Client: I have a three-helix minibinder against an acyl carrier protein from Streptomyces, a small protein of the family that carries growing acyl chains during synthesis. Here are the two sequences.

Target, acyl carrier protein: MKVKEFTLDDLVRILRECADQDVWTEIELGADIADEGFDSLGYDSLSLFNTLTRIENEFGVELSFDIVYTAATPGTLVKVVNEALPNKA

Starting binder, 91 residues: SKKKLKKRIDKAADEANSALDQLEESATADNADDIKKKADLLLDVFTEYLDKRVSSEDDDIKKRKDKAIKKMRARVKRLEDKLEKMAKANQ

Predicted starting complex, target first:
Amino acid sequence: MKVKEFTLDDLVRILRECADQDVWTEIELGADIADEGFDSLGYDSLSLFNTLTRIENEFGVELSFDIVYTAATPGTLVKVVNEALPNKA
Amino acid sequence: SKKKLKKRIDKAADEANSALDQLEESATADNADDIKKKADLLLDVFTEYLDKRVSSEDDDIKKRKDKAIKKMRARVKRLEDKLEKMAKANQ
């Protein structure tokens, strides 16, 4: 509550910024995308890598990038980012 | 189409260079090992992307892909050399 957090809305915003014009996605829909694989949303490993670097820079976190090789979902990424948030100062 | 594939190579290179710019900007002596691991991963991801998304028997496309990979590998090495220098300076 008093602790800054990373939300799914934060991730959706960044994903839209990193979207390639050749990539189509359901991010604008009200559908629950938290459990959809990034590949199903149209994000490849390079797009996901870019997403991770932007998260690191904007939120001051250090992330393990192994996630680009897994069947990651937005929900999983939100969790990982929140676990990596600095001392929440 | 051939033009679409060339554009895909160029755009992927732009995206990878942007990511490397961000990694290099965030690099410090304290996180140099972490940045190095991420730069190595980026080279793998970039190479894999081109192999999967730019598949062609056209010699011009193959040459362009190989050139892009070679240039990216060289850039990653330059960053890694900088990182090693930063880490030693912090000794």
């Amino acid at each position: 509550m008093k602790v800054k957090e990373f939300t799914l809305d934060d991730l959706v915003r960044i994903l839209r910024e990193c979207a390639d014009q050749d990539v189509w996605t359901e991010i604008e829909l009200g559908a629950d995308i938290a459990d959809e694989g990034f590949d199903s949303l149209g994000y490849d490993s390079l797009s996901l890598f870019n997403t991770l670097t932007r998260i690191e820079n904007e939120f001051g976190v250090e992330l393990s990038f192994d996630i680009v090789y897994t069947a990651a979902t937005p929900g999983t990424l939100v969790k990982v980012v929140n676990e990596a948030l600095p001392n929440k100062a | 189409s051939k033009k679409k594939l060339k554009k895909r190579i160029d755009k992927a290179a732009d995206e990878a260079n942007s990511a490397l710019d961000q990694l290099e900007e965030s690099a410090t002596a304290d996180n140099a090992d972490d940045i190095k691991k991420k730069a190595d991963l980026l080279l793998d991801v970039f190479t894999e992307y081109l192999d999967k998304r730019v598949s062609s028997e056209d010699d011009d496309i193959k040459k362009r892909k190989d050139k892009a990979i070679k240039k990216m590998r060289a850039r990653v090495k330059r960053l890694e050399d900088k990182l090693e220098k930063m880490a030693k300076a912090n000794q």

Client: How does the starting design sit on the target?

Consultant: One caution first: every structure and every outcome we discuss is a model's prediction, and none has been measured at the bench. In the modelled complex, binder helices 1 and 2 make the contacts. The target's F49 is at the center, packed by the binder's A19, L23, L41 and L42. On helix 1, E15 makes a backbone hydrogen bond to N50, while Q22 packs on T53 and hydrogen-bonds N57. On helix 2, K38 forms a salt bridge with E56, hydrogen-bonds the backbone of L63 and packs on F65. Further along, V45 packs on S45, L46 and Y69, Y49 packs on D44 and L46, and R53 forms a salt bridge with D44. The binder's D34 lies close to the target's E56 and E62, all three negatively charged.

Client: Trial 1 combines A19L, Q22E and K38H, two mutations on helix 1 and one on helix 2. What is the prediction?

Consultant: Together they are computed to be strongly unfavorable, so the starting design remains the running best. The model doesn't settle on a reliable arrangement for the mutant, so its new contacts can't be read. What is at stake is A19's packing on F49, Q22's contacts with T53 and N57, and K38's links to E56, L63 and F65. Histidine is mostly uncharged at neutral pH, so a weaker attraction to E56 may contribute, but the three mutations can't be separated.

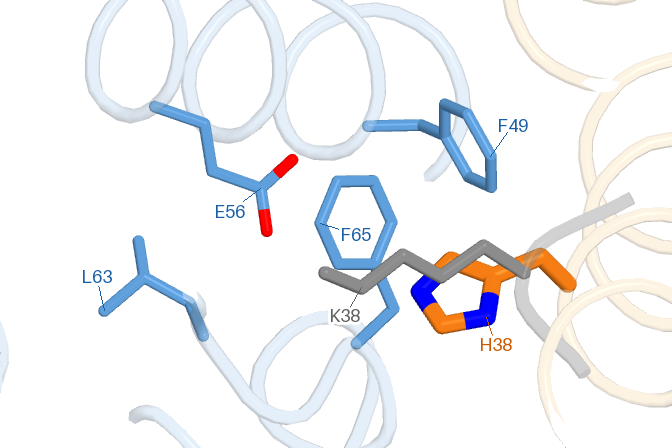
Close-up of K38H, with the old side chain in gray, the new one in orange and the target's F49, E56, L63 and F65 in blue. Dashes in these pictures mark polar contacts in a single prediction; some don't hold up in repeat predictions, and the text doesn't count them.

Client: Trial 2 is K11N plus I61V, on helices 1 and 3. Does either matter?

Consultant: The pair is predicted to bind about as well as the running best, which stays unchanged. K11 only grazes the target's D20, and N11 makes no lasting contact. I61 doesn't touch the target before or after the change. With so little contact involved, a neutral result is unsurprising.

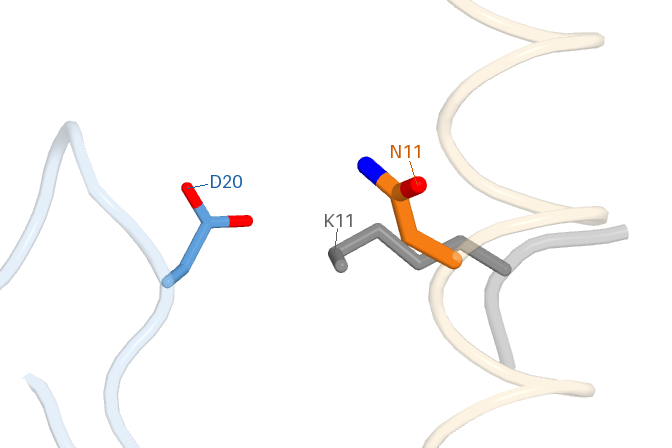
Close-up of K11N beside the target's D20.

Client: Trial 3 pairs A12L on helix 1 with K38V on helix 2. How does it fare?

Consultant: It is predicted to bind far worse, and the running best stands. Again the modelled complex is too uncertain to show what the new side chains do. A12 has only a slight contact with L46, whereas K38 has its salt bridge, hydrogen bond and packing to lose. Valine has no charge to offer E56, which probably hurts, although A12L can't be cleared.

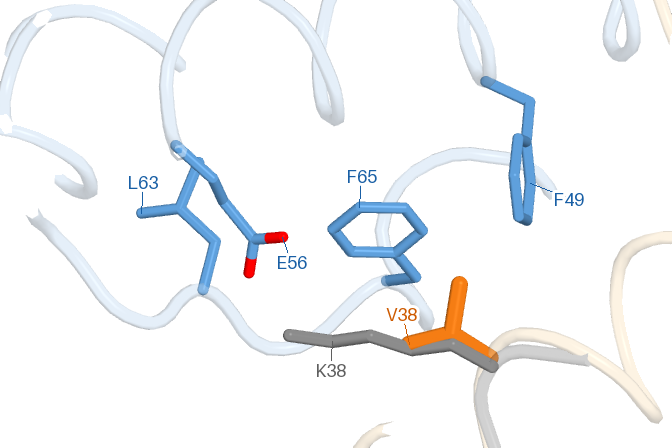
Close-up of K38V, laid onto the earlier design's pose, with the target's F49, E56, L63 and F65.

Client: Trial 4 is K11E plus R53Q, one near the start of helix 1 and the other late in helix 2. What happens?

Consultant: No real change is expected, so neither mutation is carried forward. E11 loses K11's light touch on D20. Q53 loses R53's salt bridge with D44 and finds no steady replacement. That salt bridge therefore appears to add little here, perhaps because it is easily given up at the edge of the interface.

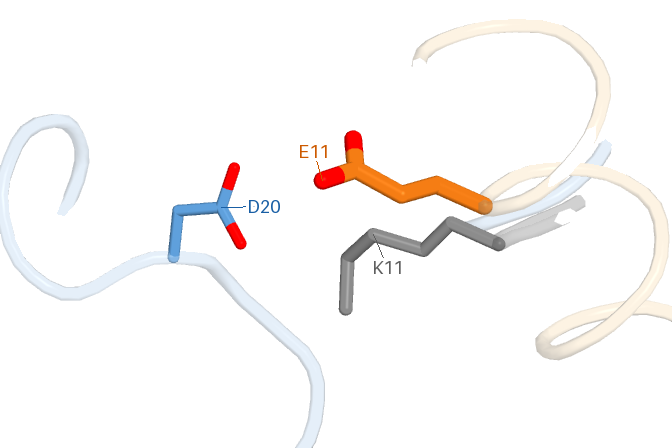
Close-up of K11E beside the target's D20.

Client: Trial 5 makes two changes on helix 1, E15Q and Q22N. Are they an improvement?

Consultant: Yes, the pair is a better predicted binder, and both mutations are carried into the new running best. E15's backbone hydrogen bond to N50 gives way to a side-chain one from Q15 to the backbone of C18, with packing on L46 and S47. N22 hydrogen-bonds both T53 and N57 and packs on them, and its own backbone also bonds to N57. Nearby, K11 gains a salt bridge with D22, A19 packs on N50, and S26 hydrogen-bonds N57. Short polar amides seem to suit this polar strip, but the trial doesn't show which mutation matters more.

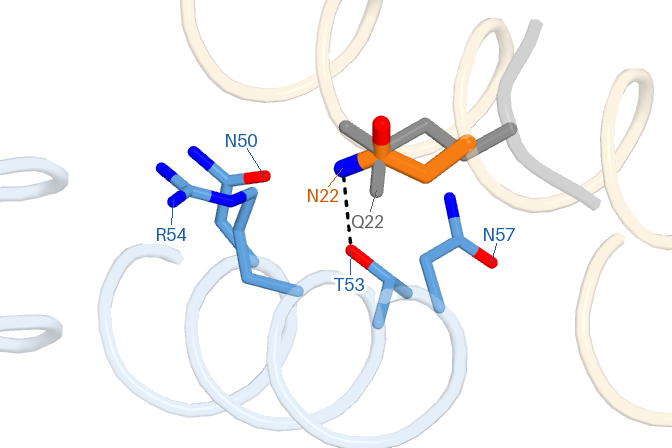
Close-up of Q22N with the target's N50, T53, R54 and N57.

Client: With Q15 and N22 in place, trial 6 adds K38R and E48D, both on helix 2. Arginine keeps the positive charge. Is that enough?

Consultant: Apparently not: the pair is a much poorer predicted binder, and the running best holds. R38 keeps the salt bridge with E56 and packs on both F49 and F65, but K38's hydrogen bond to the backbone of L63 is gone. E48's faint contact with Y69 also disappears, as does Q15's packing on S47. The larger arginine may fit less well, though E48D came along with it.

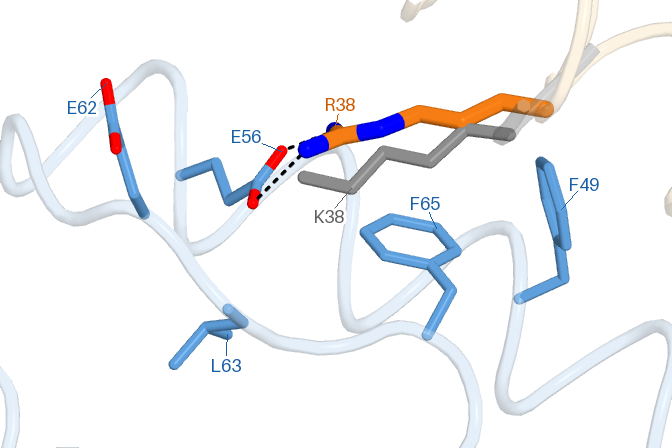
Close-up of K38R with the target's F49, E56, E62, L63 and F65.

Client: Trial 7 is Q15H, S18L and K38L. What does the model say?

Consultant: This trio is expected to hurt badly, and the running best is kept. No dependable pose emerges, so only the old contacts can be described. Q15 has its hydrogen bond to C18 and its packing on L46 and S47, S18 lightly touches N50, and K38 holds E56, L63 and F65. Leucine can't pair with E56, a plausible part of the loss, but blame can't be divided among the three.

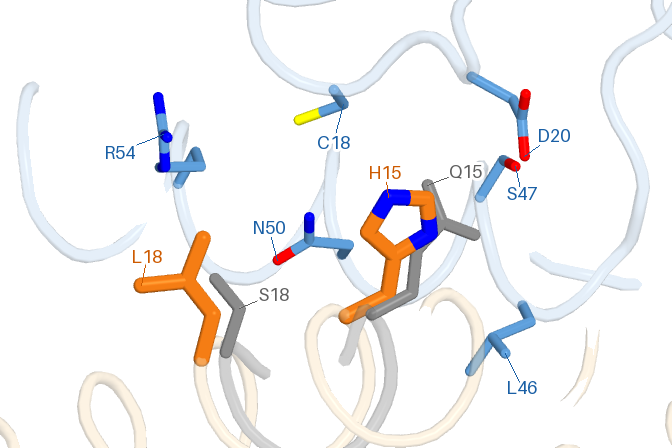
Close-up of Q15H and S18L with the target's C18, D20, L46, S47, N50 and R54.

Client: Trial 8 leaves K38 alone and makes Q15T plus L23W on helix 1. Does that go better?

Consultant: No, it is also computed to be strongly unfavorable, and the running best stays. The mutant's contacts can't be read with confidence. Q15 bonds to the backbone of C18 and packs on L46 and S47, while L23 packs on F49 and T53. Threonine is shorter than glutamine and tryptophan far bulkier than leucine, so a poor fit at either position could be responsible.

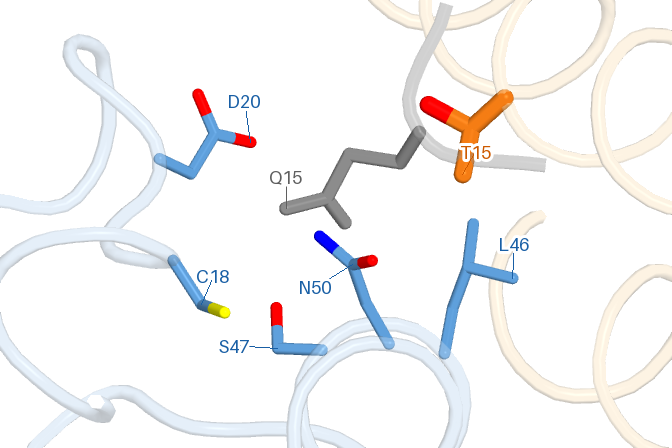
Close-up of Q15T with the target's C18, D20, L46, S47 and N50.

Client: Trial 9 returns to K38R, this time with L42I, also on helix 2. What is its outcome?

Consultant: It is predicted to bind far worse, leaving the running best in place. The new arrangement is too uncertain to interpret. L42 packs on F49, and isoleucine is similarly greasy but differently shaped. K38R has now appeared with two different partners, with a large loss each time, which makes arginine at 38 the likelier culprit without proving it.

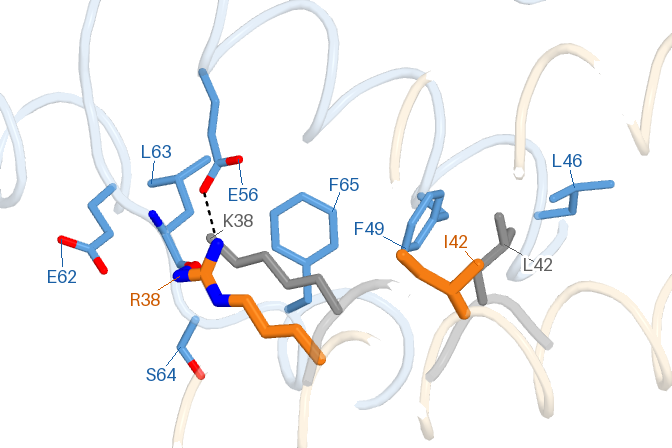
Close-up of K38R and L42I with the target's L46, F49, E56, E62, L63, S64 and F65.

Client: Trial 10 is Q15Y plus S18H, both on helix 1. Can a larger side chain at 15 work?

Consultant: The pair is predicted to bind worse, so the running best is unchanged. Y15 hydrogen-bonds the backbone of both C18 and D20 and still packs on L46, but it no longer packs on S47. H18 touches N50 as lightly as S18 does. Elsewhere, K11 loses its salt bridge with D22, A19 its packing on N50, and S26 its hydrogen bond to N57. The added bulk may disturb these neighbors.

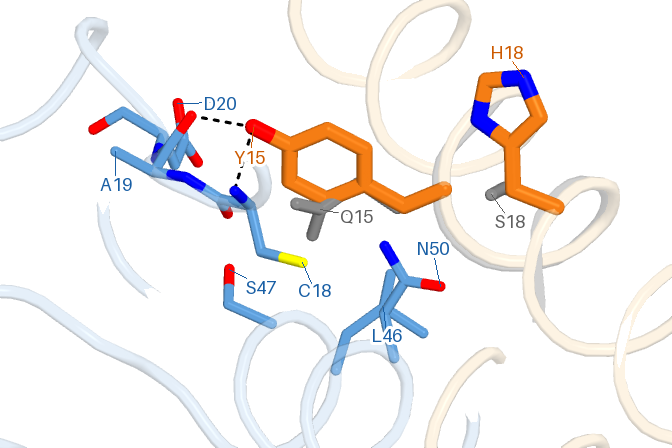
Close-up of Q15Y and S18H with the target's C18, A19, D20, L46, S47 and N50.

Client: Trial 11 is A12M, L41M and D44R, all in the binder. What do they do?

Consultant: They are predicted to leave binding about where it is, so the running best stays. M12 packs on L46, which A12 only brushes. M41 keeps L41's packing on F49 and Y69 and adds F65. The binder's R44 grazes Y69 just as its D44 does, while the binder's Y49 gains a hydrogen bond to the target's D44. Methionine, flexible and greasy like leucine, seems tolerated at 41. The contacts don't explain why the extra ones bring no gain.

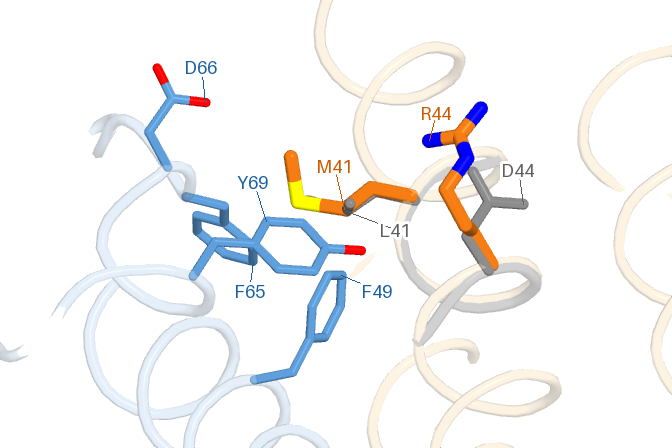
Close-up of L41M and D44R with the target's F49, F65, D66 and Y69.

Client: Trial 12 is K11R with K38A. How does alanine do at 38?

Consultant: The pair is a poorer predicted binder, and the running best is retained. R11 keeps the salt bridge with D22. A38 still packs on F65, but the salt bridge with E56 and the hydrogen bond to L63 are lost. S18 gains a hydrogen bond to N50, and L23 packs on F65. Since R11 holds its contact, the missing charge at 38 is the likelier cause.

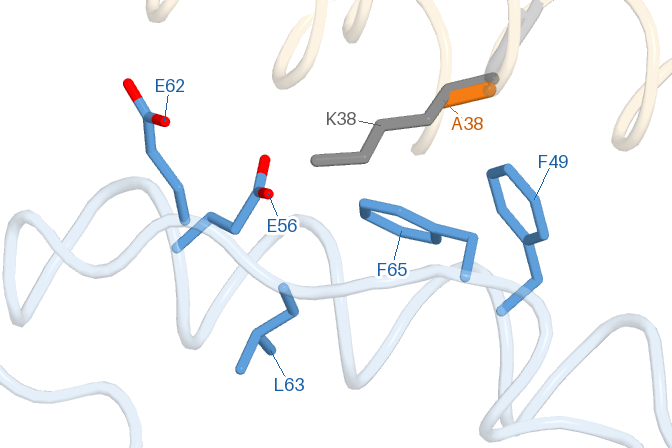
Close-up of K38A with the target's F49, E56, E62, L63 and F65.

Client: Trial 13 is L23M on helix 1 and Y49F on helix 2. Both look mild. Are they?

Consultant: Not by this prediction: together they are expected to hurt a great deal, and the running best stands. M23 keeps its packing on the target's F49 but loses T53. The binder's new F49 still packs on D44 and L46 and adds W24. Meanwhile K11 loses its salt bridge with D22, and Q15 loses both its hydrogen bond to C18 and its packing on L46. Those losses fit the outcome, but the contacts don't show which mutation causes them.

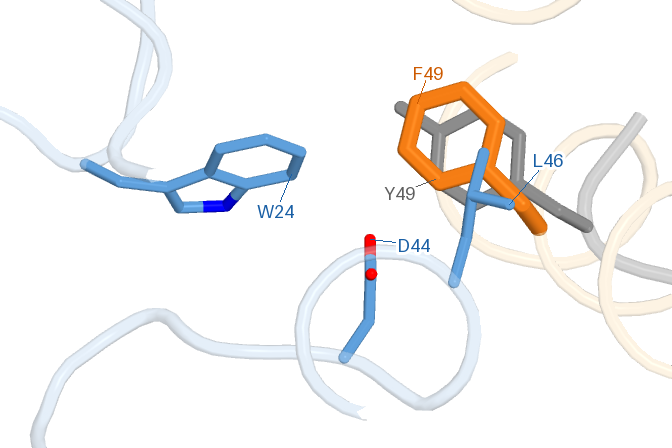
Close-up of Y49F with the target's W24, D44 and L46.

Client: Trial 14 is A19Y plus K38M. What is predicted?

Consultant: The pair is computed to be strongly unfavorable, and the running best remains. No trustworthy pose is available for the mutant. A19 packs on F49 and N50, and K38 makes its usual contacts with E56, L63 and F65. Tyrosine is much larger than alanine and may crowd helix 1, but methionine also removes the charge facing E56, so the two effects can't be told apart.

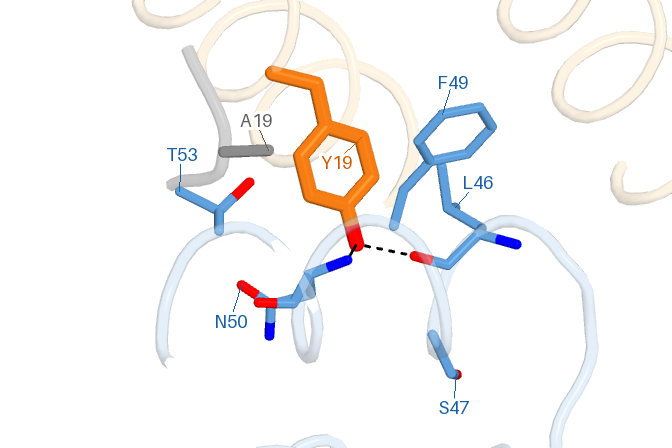
Close-up of A19Y with the target's L46, S47, F49, N50 and T53.

Client: Trial 15 is E48R and R53P, toward the end of helix 2. Does it matter there?

Consultant: Hardly: predicted binding is essentially level, and the running best is kept. E48's slight contact with Y69 and R53's slight contact with D44 both vanish. S26 also loses its hydrogen bond to N57. These positions seem to lie at the margin, where even a large change of side chain costs little.

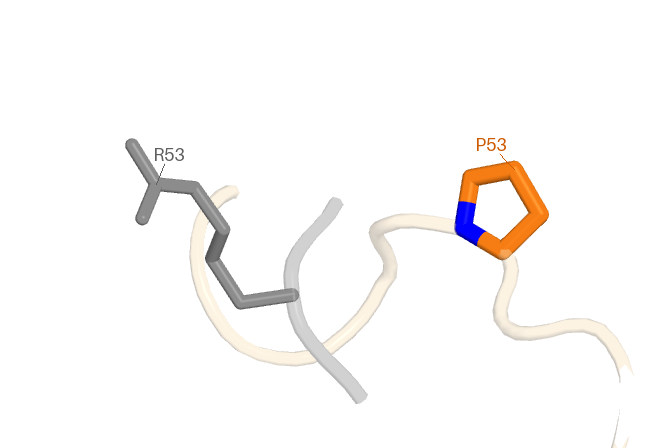
Close-up of R53P, with the old binder laid onto the new pose and no target residue near enough to draw.

Client: Trial 16 makes three changes on helix 2: D34S, V45I and Y49K. What is the outcome?

Consultant: The trio is predicted to bind better, and all three mutations are carried into the new running best. D34, an acid close to E56 and E62, becomes S34, which hydrogen-bonds E62. I45 keeps V45's packing on S45 and L46 and also reaches F49. K49 trades packing on D44 for a salt bridge with it, and still packs on L46. N22 packs on R54 but loses its hydrogen bond to N57. Easing repulsion at 34 and adding attraction at 49 both make sense of the gain, though their shares are unknown.

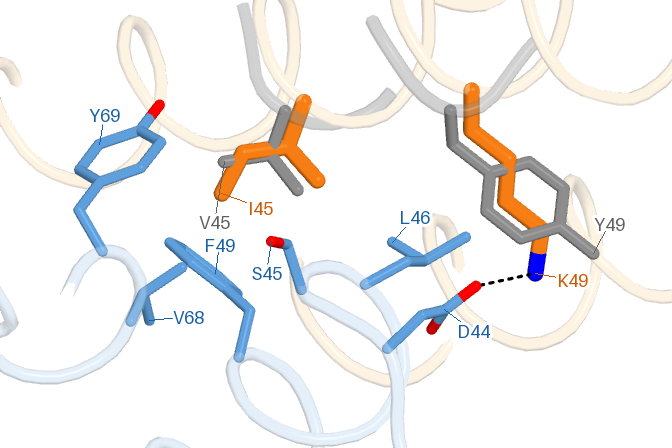
Close-up of V45I and Y49K with the target's D44, S45, L46, F49, V68 and Y69.

Client: With S34, I45 and K49 in place, trial 17 is S18E, N22D and S34A. Do acids on helix 1 help?

Consultant: The model sees no clear difference, so the running best stays. E18 and D22 each form a salt bridge with R54, and D22 keeps its contacts with T53 while hydrogen-bonding the backbone of R54. A34 loses the hydrogen bond to E62. Q15 swaps packing on S47 for a hydrogen bond to it, and A19's backbone bond to N50 is lost. Gains and losses may cancel.

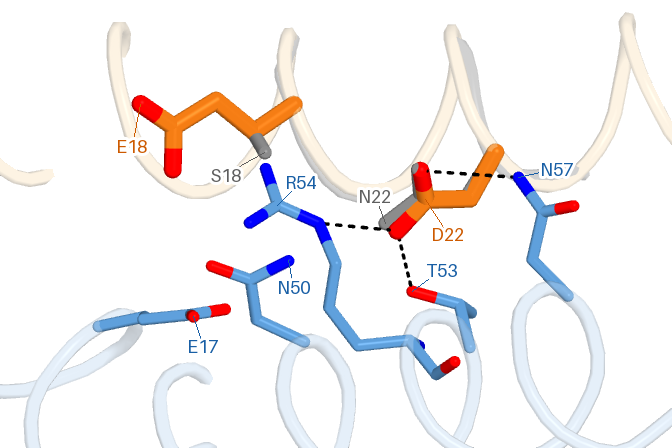
Close-up of N22D and S18E with the target's E17, N50, T53, R54 and N57.

Client: Trial 18 is K11N again, now with E25A, both on helix 1. Does the new setting change anything?

Consultant: It does: the pair is a better predicted binder, and both mutations are carried forward. N11 packs on Q21, where K11 only brushes D20. A25 gives up E25's hydrogen bond to N57 and most of its contact there. Around the acidic loop, R8 gains a salt bridge with D22, K49 gains one with D20, and Q15 packs on D20. These new attractions may outweigh the loss at N57, but E25A's own effect isn't isolated.

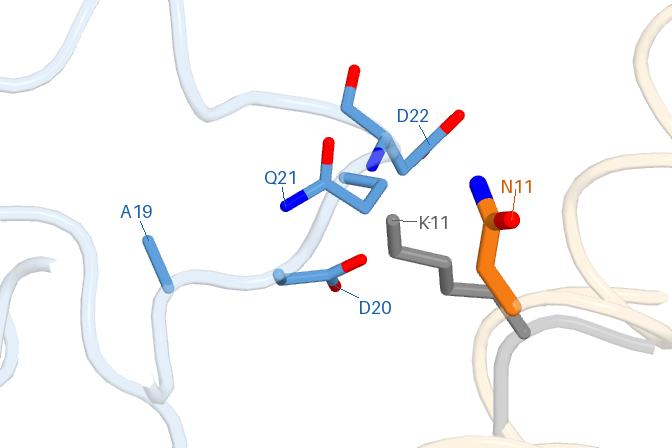
Close-up of K11N with the target's A19, D20, Q21 and D22.

Client: Which design is the overall best?

Consultant: The one from trial 18, which is predicted to bind far better than the starting design. It carries K11N+E15Q+Q22N+E25A+D34S+V45I+Y49K.

Overall best binder: SKKKLKKRIDNAADQANSALDNLEASATADNADSIKKKADLLLDIFTEKLDKRVSSEDDDIKKRKDKAIKKMRARVKRLEDKLEKMAKANQ

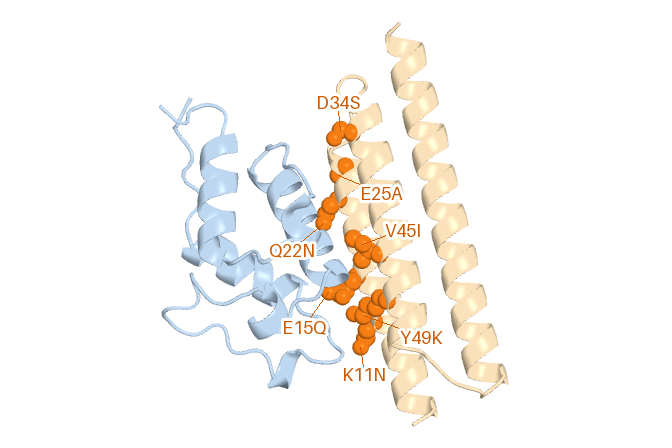
The whole final complex, with the target in pale blue, the binder in pale orange and the side chains that differ from the start as orange spheres.

Client: So what does this target want from a binder?

Consultant: The predictions favor a greasy center with well-placed polar and charged groups around it. The target's F49 wants hydrophobic packing from 23, 41, 42 and 45. Leucine serves at the first three and isoleucine at 45; methionine is tolerated at 41. Changes at 23 and 42 appear only in trials with large losses, always with a partner. Position 19 is best kept small, since leucine and tyrosine both appear in poor trials, though each alongside a change at 38.

Position 38 gives the most consistent signal. Lysine reaches E56, L63 and F65, and every trial that replaces it is predicted to be worse, even with arginine. It never changes alone, but its partners vary.

At 15, glutamine is favored for its contacts with C18, L46 and S47; histidine, threonine and tyrosine all sit in losing combinations. At 22, a short polar side chain facing T53 works, with asparagine and aspartate about equal in the one comparison available. The target's acidic D20, D22 and D44 favor positive charge nearby, as R8 and K49 provide. Near E56 and E62, an acid at 34 is best avoided, while serine and alanine both look acceptable.

Positions 48, 53 and 61 look forgiving in the few changes tried. Position 11 depends on its surroundings, since asparagine there is neutral in one background and part of a gain in another. The thing to avoid most is giving up the lysine at 38 or crowding the small and amide positions on helix 1.